# Shaping a nanobody against shikimate kinase

A phenylalanine sat on one helix of our site on shikimate kinase, its greasy ring flanked in sequence by lysine and acidic residues. Elsewhere the site offered a proline-rich loop and several arginines. All the structures and binding outcomes here came from prediction, and none was measured.

The target: MQSDQVRNIILVGFMASGKSSVARAISRRCHWPRIDADEEIVTRARKPISEIFKDSGEDAFRTLEREVVSDICSETGRIISPGGGSFMDEENRRVMLECGTVFYLSAQPETIHWRITRGNPNAPVRPLLGAGNPLARIKELLAERAPVYSQAHHKVETDGLTSDQVAQAILKICGPGIRQYI

The starting nanobody: DVQLVESGGGLVHPGGSLRLSCAASGRTSSIKEMGWFRQAPGKDREFVAAINLEIDLAYYADSVQGRFTISRDNDKNSVYLQMNSLKPEDTAVYYCAASVLYEIQLREEDYSYWGRGTQVTVSS

Folding the sequences together gives this model.
Amino acid sequence: MQSDQVRNIILVGFMASGKSSVARAISRRCHWPRIDADEEIVTRARKPISEIFKDSGEDAFRTLEREVVSDICSETGRIISPGGGSFMDEENRRVMLECGTVFYLSAQPETIHWRITRGNPNAPVRPLLGAGNPLARIKELLAERAPVYSQAHHKVETDGLTSDQVAQAILKICGPGIRQYI
Amino acid sequence: DVQLVESGGGLVHPGGSLRLSCAASGRTSSIKEMGWFRQAPGKDREFVAAINLEIDLAYYADSVQGRFTISRDNDKNSVYLQMNSLKPEDTAVYYCAASVLYEIQLREEDYSYWGRGTQVTVSS
């Protein structure tokens, strides 16, 4: 891969890693459009993902997901946010790694837990801890997924950073292959 | 290809307790969240509680917070709703629902699979 050419910017990471906010910040700075794979799936199917699963099942959804990932990856100059489980799929991951520069947005399990449990003031309900142990479960899942996330081209640690700061770090790594803003 | 079966409904006096169960069967590996909704006569179906199975995190509607507790078993195929301090206003058909989405704090339209419901009646 030529170091001075970035074909697409692809953001992956665990829930509450800030992928959407970071994608917006990058788009504001480099003027590349944001592409959300789940939104493309919905548009193509003309129904929400929940109805795709209800009507046609998981295998039909995964087939459509792979087609959408392949299609959005066939173009350049995009900031791509794959759906939650998309990077865990080996074929989707191979396509993404070939079509762009994949950035893993990393955070410590304690940071993820804090972001999730403090709640979203705009959400209709507030999370409460049930009988489970979310922090322990987050630690377990991150460890389980580490071999997959380690395949990303870059890891960006997000603890203590704003979305703007993360976006600037990503654009600095991209360098002359993409226009940078201070 | 996922089936949800609720149980545990019934008649109870105000202030009483019930425990609802929802068992999932079929291709359950895609399920990321399970929850409970309820529909009283003449009203729209409303959210009650949900638990994200990936991170074991529960959410509650304001009307049930502090009285209801959602939990799950270790194999992640069943969820439970412990309902304490029941009020006549809790009378409804309770539906179990499941979502495949990787987000939290989901809305009703984000749930793919639904049970047939179980009646809960709170009266003297």

Numbering runs sequentially along each chain, without an antibody scheme. At the start, the binder's CDR2 lay against target M15, I116 and P134, while CDR3 reached target I49, S50 and that phenylalanine, F53. In each round, a script made changes to the best binder so far, which we will call the template.

## 1. L106Y

One would have expected the L106Y variant to bind more tightly than the starting template. This CDR3 leucine had no stable partner, whereas tyrosine rested on target V125, probably because its ring reached farther. Binder Y59 also settled on that valine, and binder Y60 gained a backbone hydrogen bond with target R126. The change was kept.

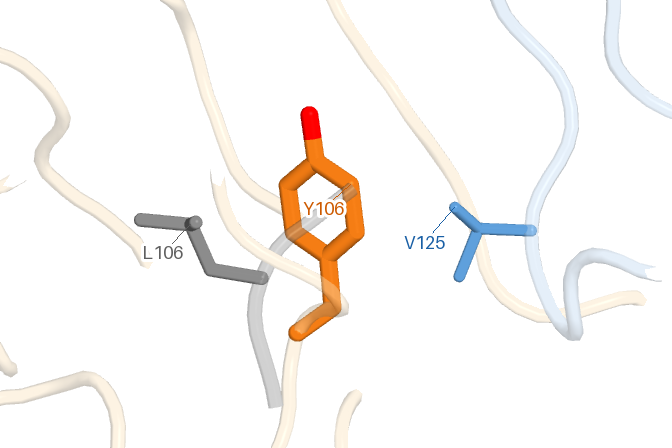
L106Y beside target V125, with the old side chain gray, the new one orange and target residues blue. These views use one predicted model apiece and draw its polar contacts as dashes; some don't hold up in repeat predictions, and the text doesn't count them.

## 2. S30I and L101Y

The model suggested that S30I with L101Y severely hindered recognition. In CDR1, isoleucine leaned on target F53 and E58, which serine had only grazed. In CDR3, tyrosine kept leucine's contact with target I49, but neighbouring binder Y102 left target G84 and G85. The ring may have displaced the loop, though either change could have been responsible.

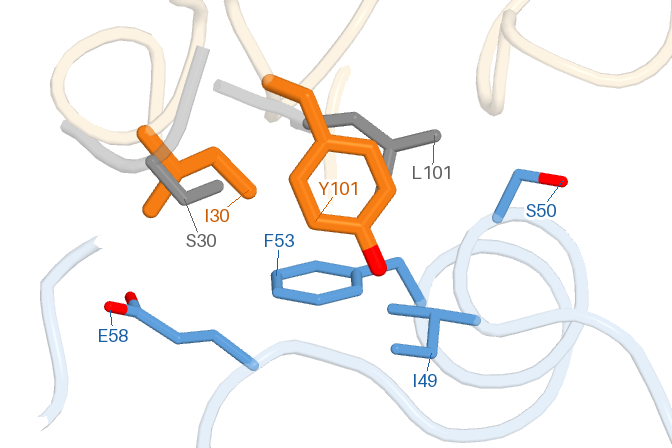
S30I and L101Y with target I49, S50, F53 and E58.

## 3. D56L and A58F

Carrying D56L and A58F, the binder was predicted to outperform the template. Both lay in CDR2. Leucine lay against target R137, which aspartate had merely brushed. Phenylalanine preserved the backbone hydrogen bond with target L128 and added contact with target A131. Both plausibly buried more nonpolar surface, and they were carried forward together.

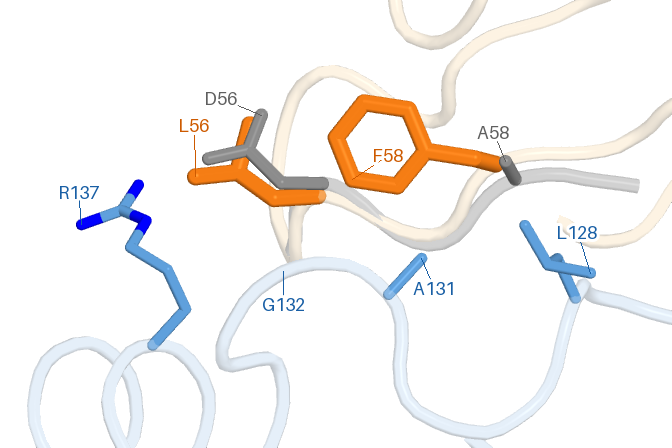
A58F and D56L with target L128, A131, G132 and R137.

## 4. L56F and Y113V

When L56F and Y113V entered the template, predicted binding fell sharply. Binder L56 had rested on target R137, and Y113 in CDR3 had skimmed target F53. The variant could not be placed reliably on the target, so we had no new contacts to explain the loss.

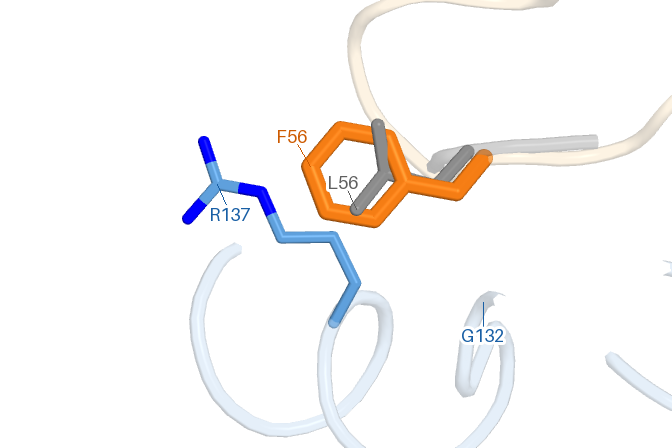
L56F with target G132 and R137.

## 5. Y113W

We would have expected Y113W to bind more weakly than the template. Tryptophan pressed against target F53 more fully than tyrosine had, while binder D1 lost its contacts with target G57 and E58. The bulkier ring perhaps shifted the binder, so closer aromatic contact brought no net gain.

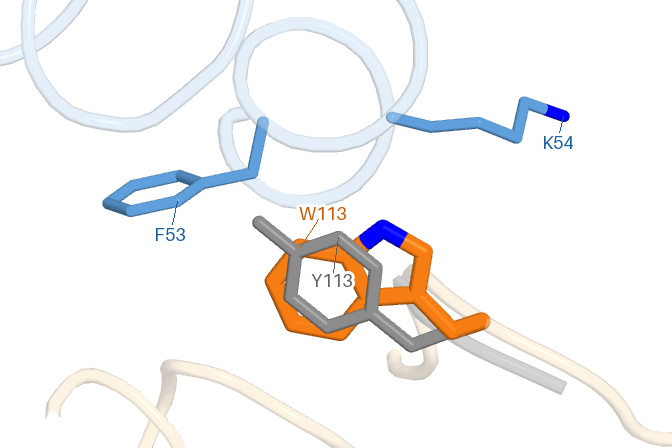
Y113W with target F53 and K54.

## 6. N52R, L56D and Y102E

Modelling indicated that N52R, L56D and Y102E together enhanced recognition. In CDR2, arginine grazed target M15 and I116, where asparagine had no steady partner. The restored aspartate only brushed target R137, and binder I55 now lay against it. In CDR3, glutamate traded tyrosine's packing on target G84 for light contact with G84 and R145.

Acids near those two target arginines may have helped, but such faint contacts could not establish that. All three changes joined the template.

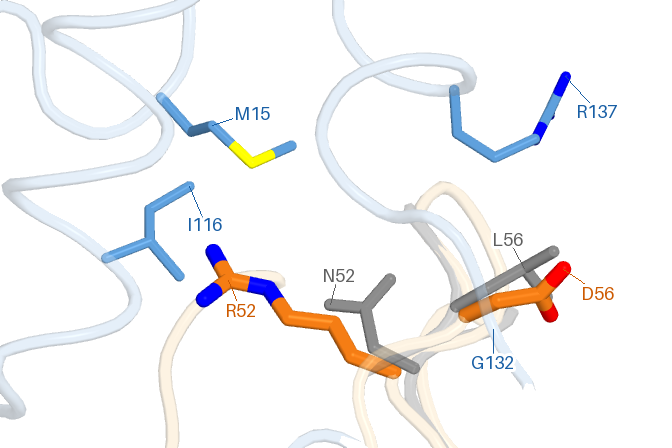
L56D and N52R with target M15, I116, G132 and R137.

## 7. F58A, V100M and Q105E

A binder with F58A, V100M and Q105E underperformed the template in the predictions. Alanine kept the backbone bond to target L128 but lost the ring's contact with target A131. In CDR3, methionine met target F53 as valine had, while glutamate gave up glutamine's contact with target P124. Those losses possibly outweighed a new salt bridge from binder R27 to target E58.

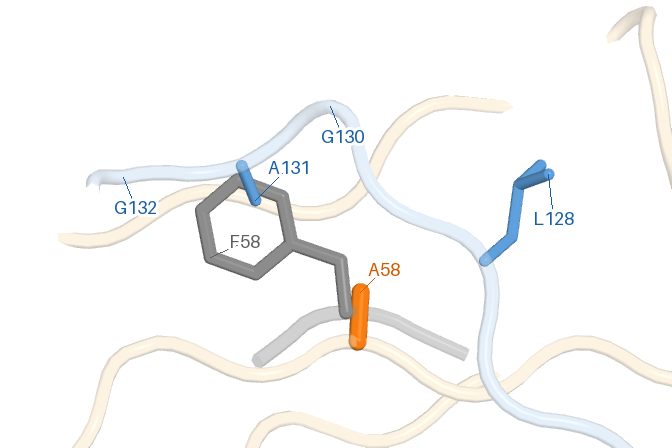
F58A with target L128, G130, A131 and G132.

## 8. S29N and Y113L

With S29N and Y113L introduced, computed binding declined steeply. In CDR1, asparagine only skimmed target E58, just like serine. Leucine lost tyrosine's light touch on target F53, and binder D1 lost its hydrogen bond to the target E58 backbone. These modest differences did not readily explain so large a drop.

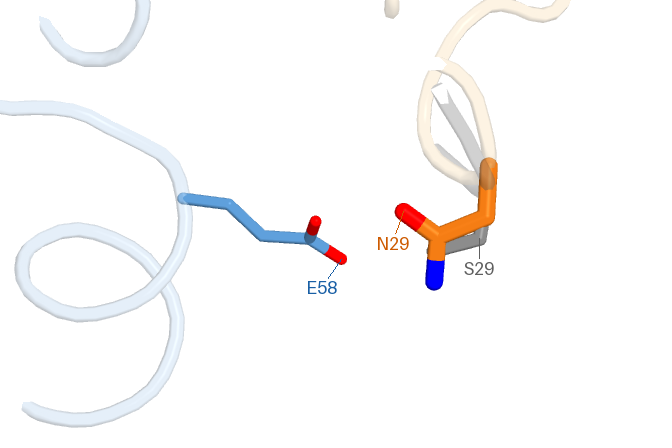
S29N beside target E58.

## 9. F58M and Y59I

The F58M and Y59I variant was expected to hold the target less tightly than the template. Methionine retained the backbone bond to target L128 but lay on target G132 instead of A131. Isoleucine kept target V125 and P127 while losing R126. Flat rings may have covered this target loop better than aliphatic chains did.

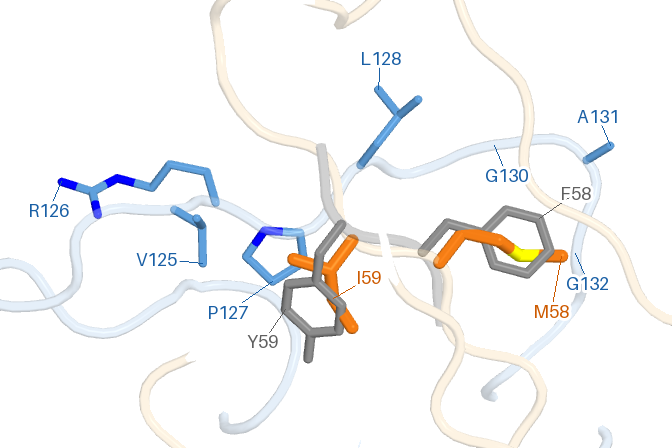
F58M and Y59I along target V125 to L128 and G130 to G132.

## 10. L101F

The model suggested that L101F alone greatly impaired recognition. Phenylalanine met target I49 just as leucine had. Binder E102 even gained a salt bridge with target R145, but binder L57 left target P134. One inference was that the rigid ring fitted poorly and disturbed the seating of the binder as far away as CDR2.

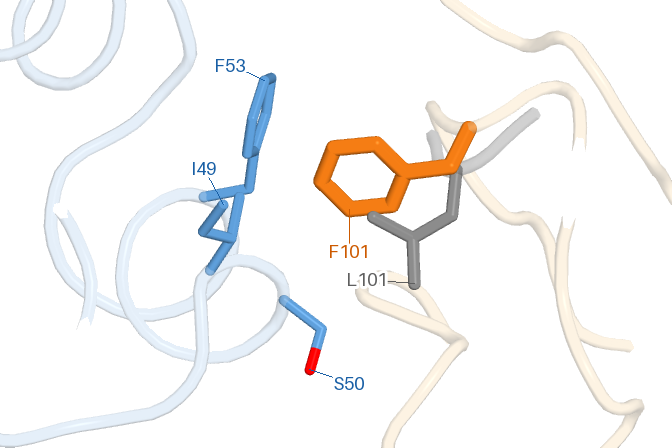
L101F with target I49, S50 and F53.

## 11. R52Y and L57T

Bearing R52Y and L57T, the binder was predicted to fall far short of the template. Tyrosine made fuller contact with target M15 than arginine had. However, leucine had nestled against target P127 and P134, and the shorter, polar threonine only grazed target I116 and P134. Losing that nonpolar cover was a plausible cause, though it was not tested alone.

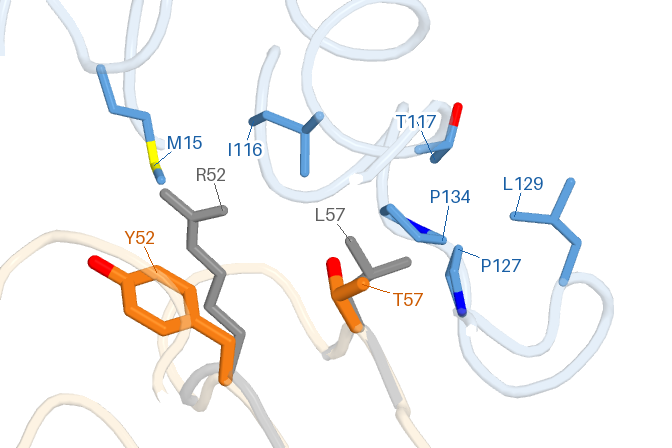
L57T and R52Y with target M15, I116, P127 and P134.

## 12. Y59M and Y113G

Once Y59M and Y113G were introduced, modelled binding dropped heavily. Methionine preserved tyrosine's contacts with target V125, R126 and P127. Glycine lost touch with target F53, and binder I55 came away from target I116 and R137. Binder Y113 may have supported the shape of CDR3, something its light target contact would not reveal.

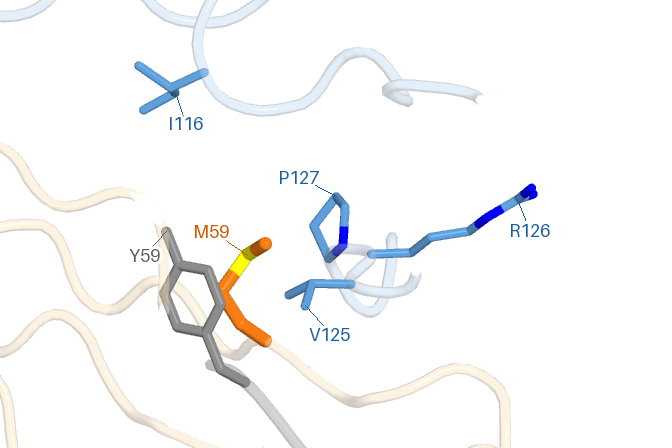
Y59M with target I116, V125, R126 and P127.

## 13. S112L

One would have expected S112L to bind far more weakly than the template. This CDR3 serine had hydrogen-bonded to the backbone of target S50 and rested on target K54. Leucine touched target I49, S50 and F53 but had no hydroxyl to offer, and binder E109 also lost its backbone bond to target S50. Nonpolar contact apparently could not replace that polar anchor.

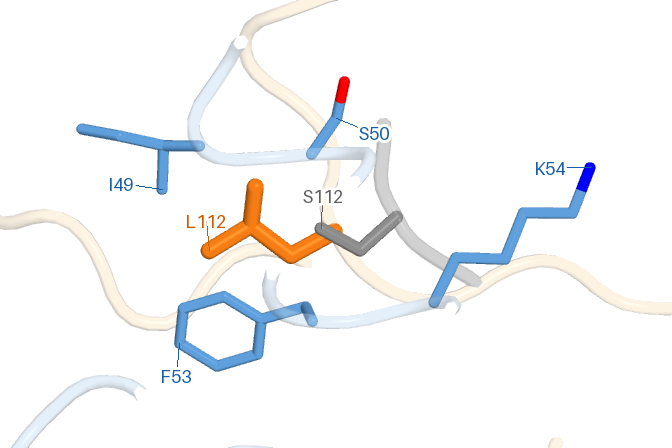
S112L with target I49, S50, F53 and K54.

## 14. F58I, L101F and Q105G

According to the model, F58I, L101F and Q105G together badly hindered recognition. Isoleucine kept the backbone bond and lay on target L128 instead of A131. Phenylalanine spread from target I49 to F53 and F61, while glycine abandoned target P124. Since L101F had been costly alone, we could not judge its companions.

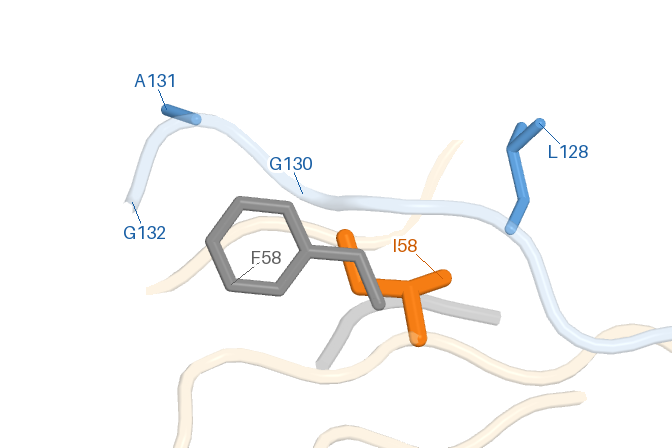
F58I with target L128, G130, A131 and G132.

## 15. S30N, D56W and V100L

The binder carrying S30N, D56W and V100L trailed the template in predicted binding. Asparagine hydrogen-bonded to target E58, which serine had only brushed. Tryptophan lay on target R137 more fully than aspartate, and leucine extended valine's contact with target F53 to E58. The added contacts left the decline unexplained.

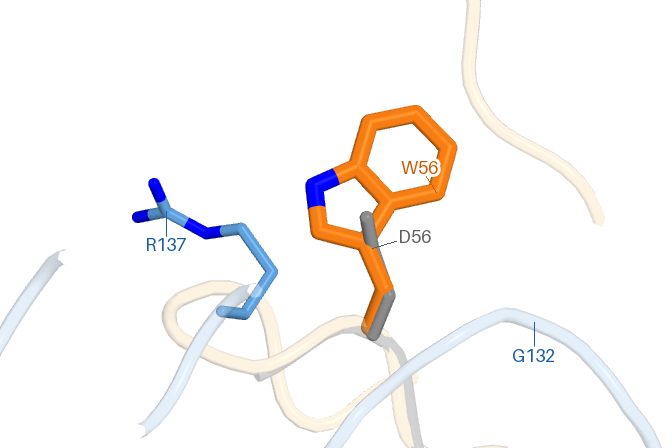
D56W with target G132 and R137.

## 16. Y59F, L101Y and D110E

When Y59F, L101Y and D110E went into the template, predicted binding declined. Phenylalanine kept target V125 and P127 but lost R126. Tyrosine went beyond leucine's contact with target I49, adding backbone hydrogen bonds to target I49 and S50. In CDR3, glutamate skimmed target S50 as aspartate had. The ring at binder position 101 was again a suspect, although its new bonds may have softened the cost.

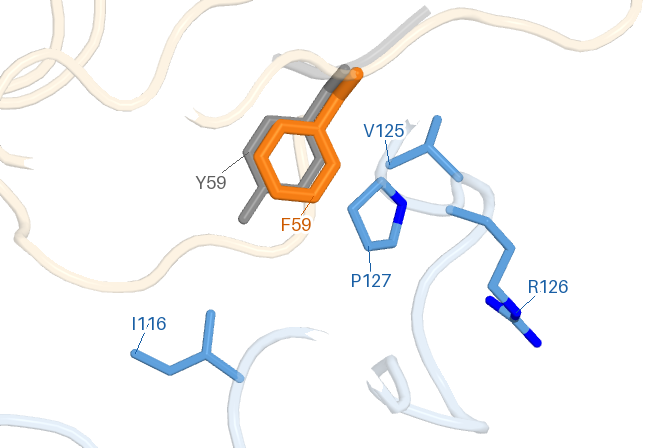
Y59F with target I116, V125, R126 and P127.

## What this target wanted

The best design was the template from round 6, which differed from the start by N52R, A58F, Y102E and L106Y. It was predicted to bind far better than the start, with a confidently modelled interface.

Its sequence: DVQLVESGGGLVHPGGSLRLSCAASGRTSSIKEMGWFRQAPGKDREFVAAIRLEIDLFYYADSVQGRFTISRDNDKNSVYLQMNSLKPEDTAVYYCAASVLEEIQYREEDYSYWGRGTQVTVSS

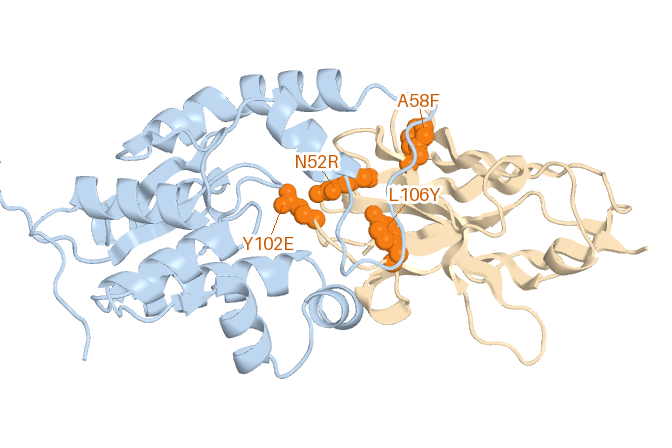
The final complex, with the target pale blue, the binder pale orange and side chains that differ from the start as orange spheres.

The predictions favored aromatic cover on the target's proline-rich loop: binder Y106 on V125, Y59 along V125 to P127, and F58 on A131. Only Y106 was tested by itself. Nearby, the aliphatic binder residues I55 and L57 covered target M15, I116, I138 and the prolines P127 and P134, while binder E54 paired with target R145. Binder R52, D56 and E102 were favored only as a group.

At the target's F53 helix, the predictions favored modest side chains: binder V100 on F53, L101 on I49, and a small hydrogen-bond donor, S112, at the S50 backbone. They argued against an aromatic ring at binder position 101, leucine at 112 and replacing Y113, although most variants at 113 carried a second change. Around this helix, extra bulk repeatedly added contacts without improving predicted binding.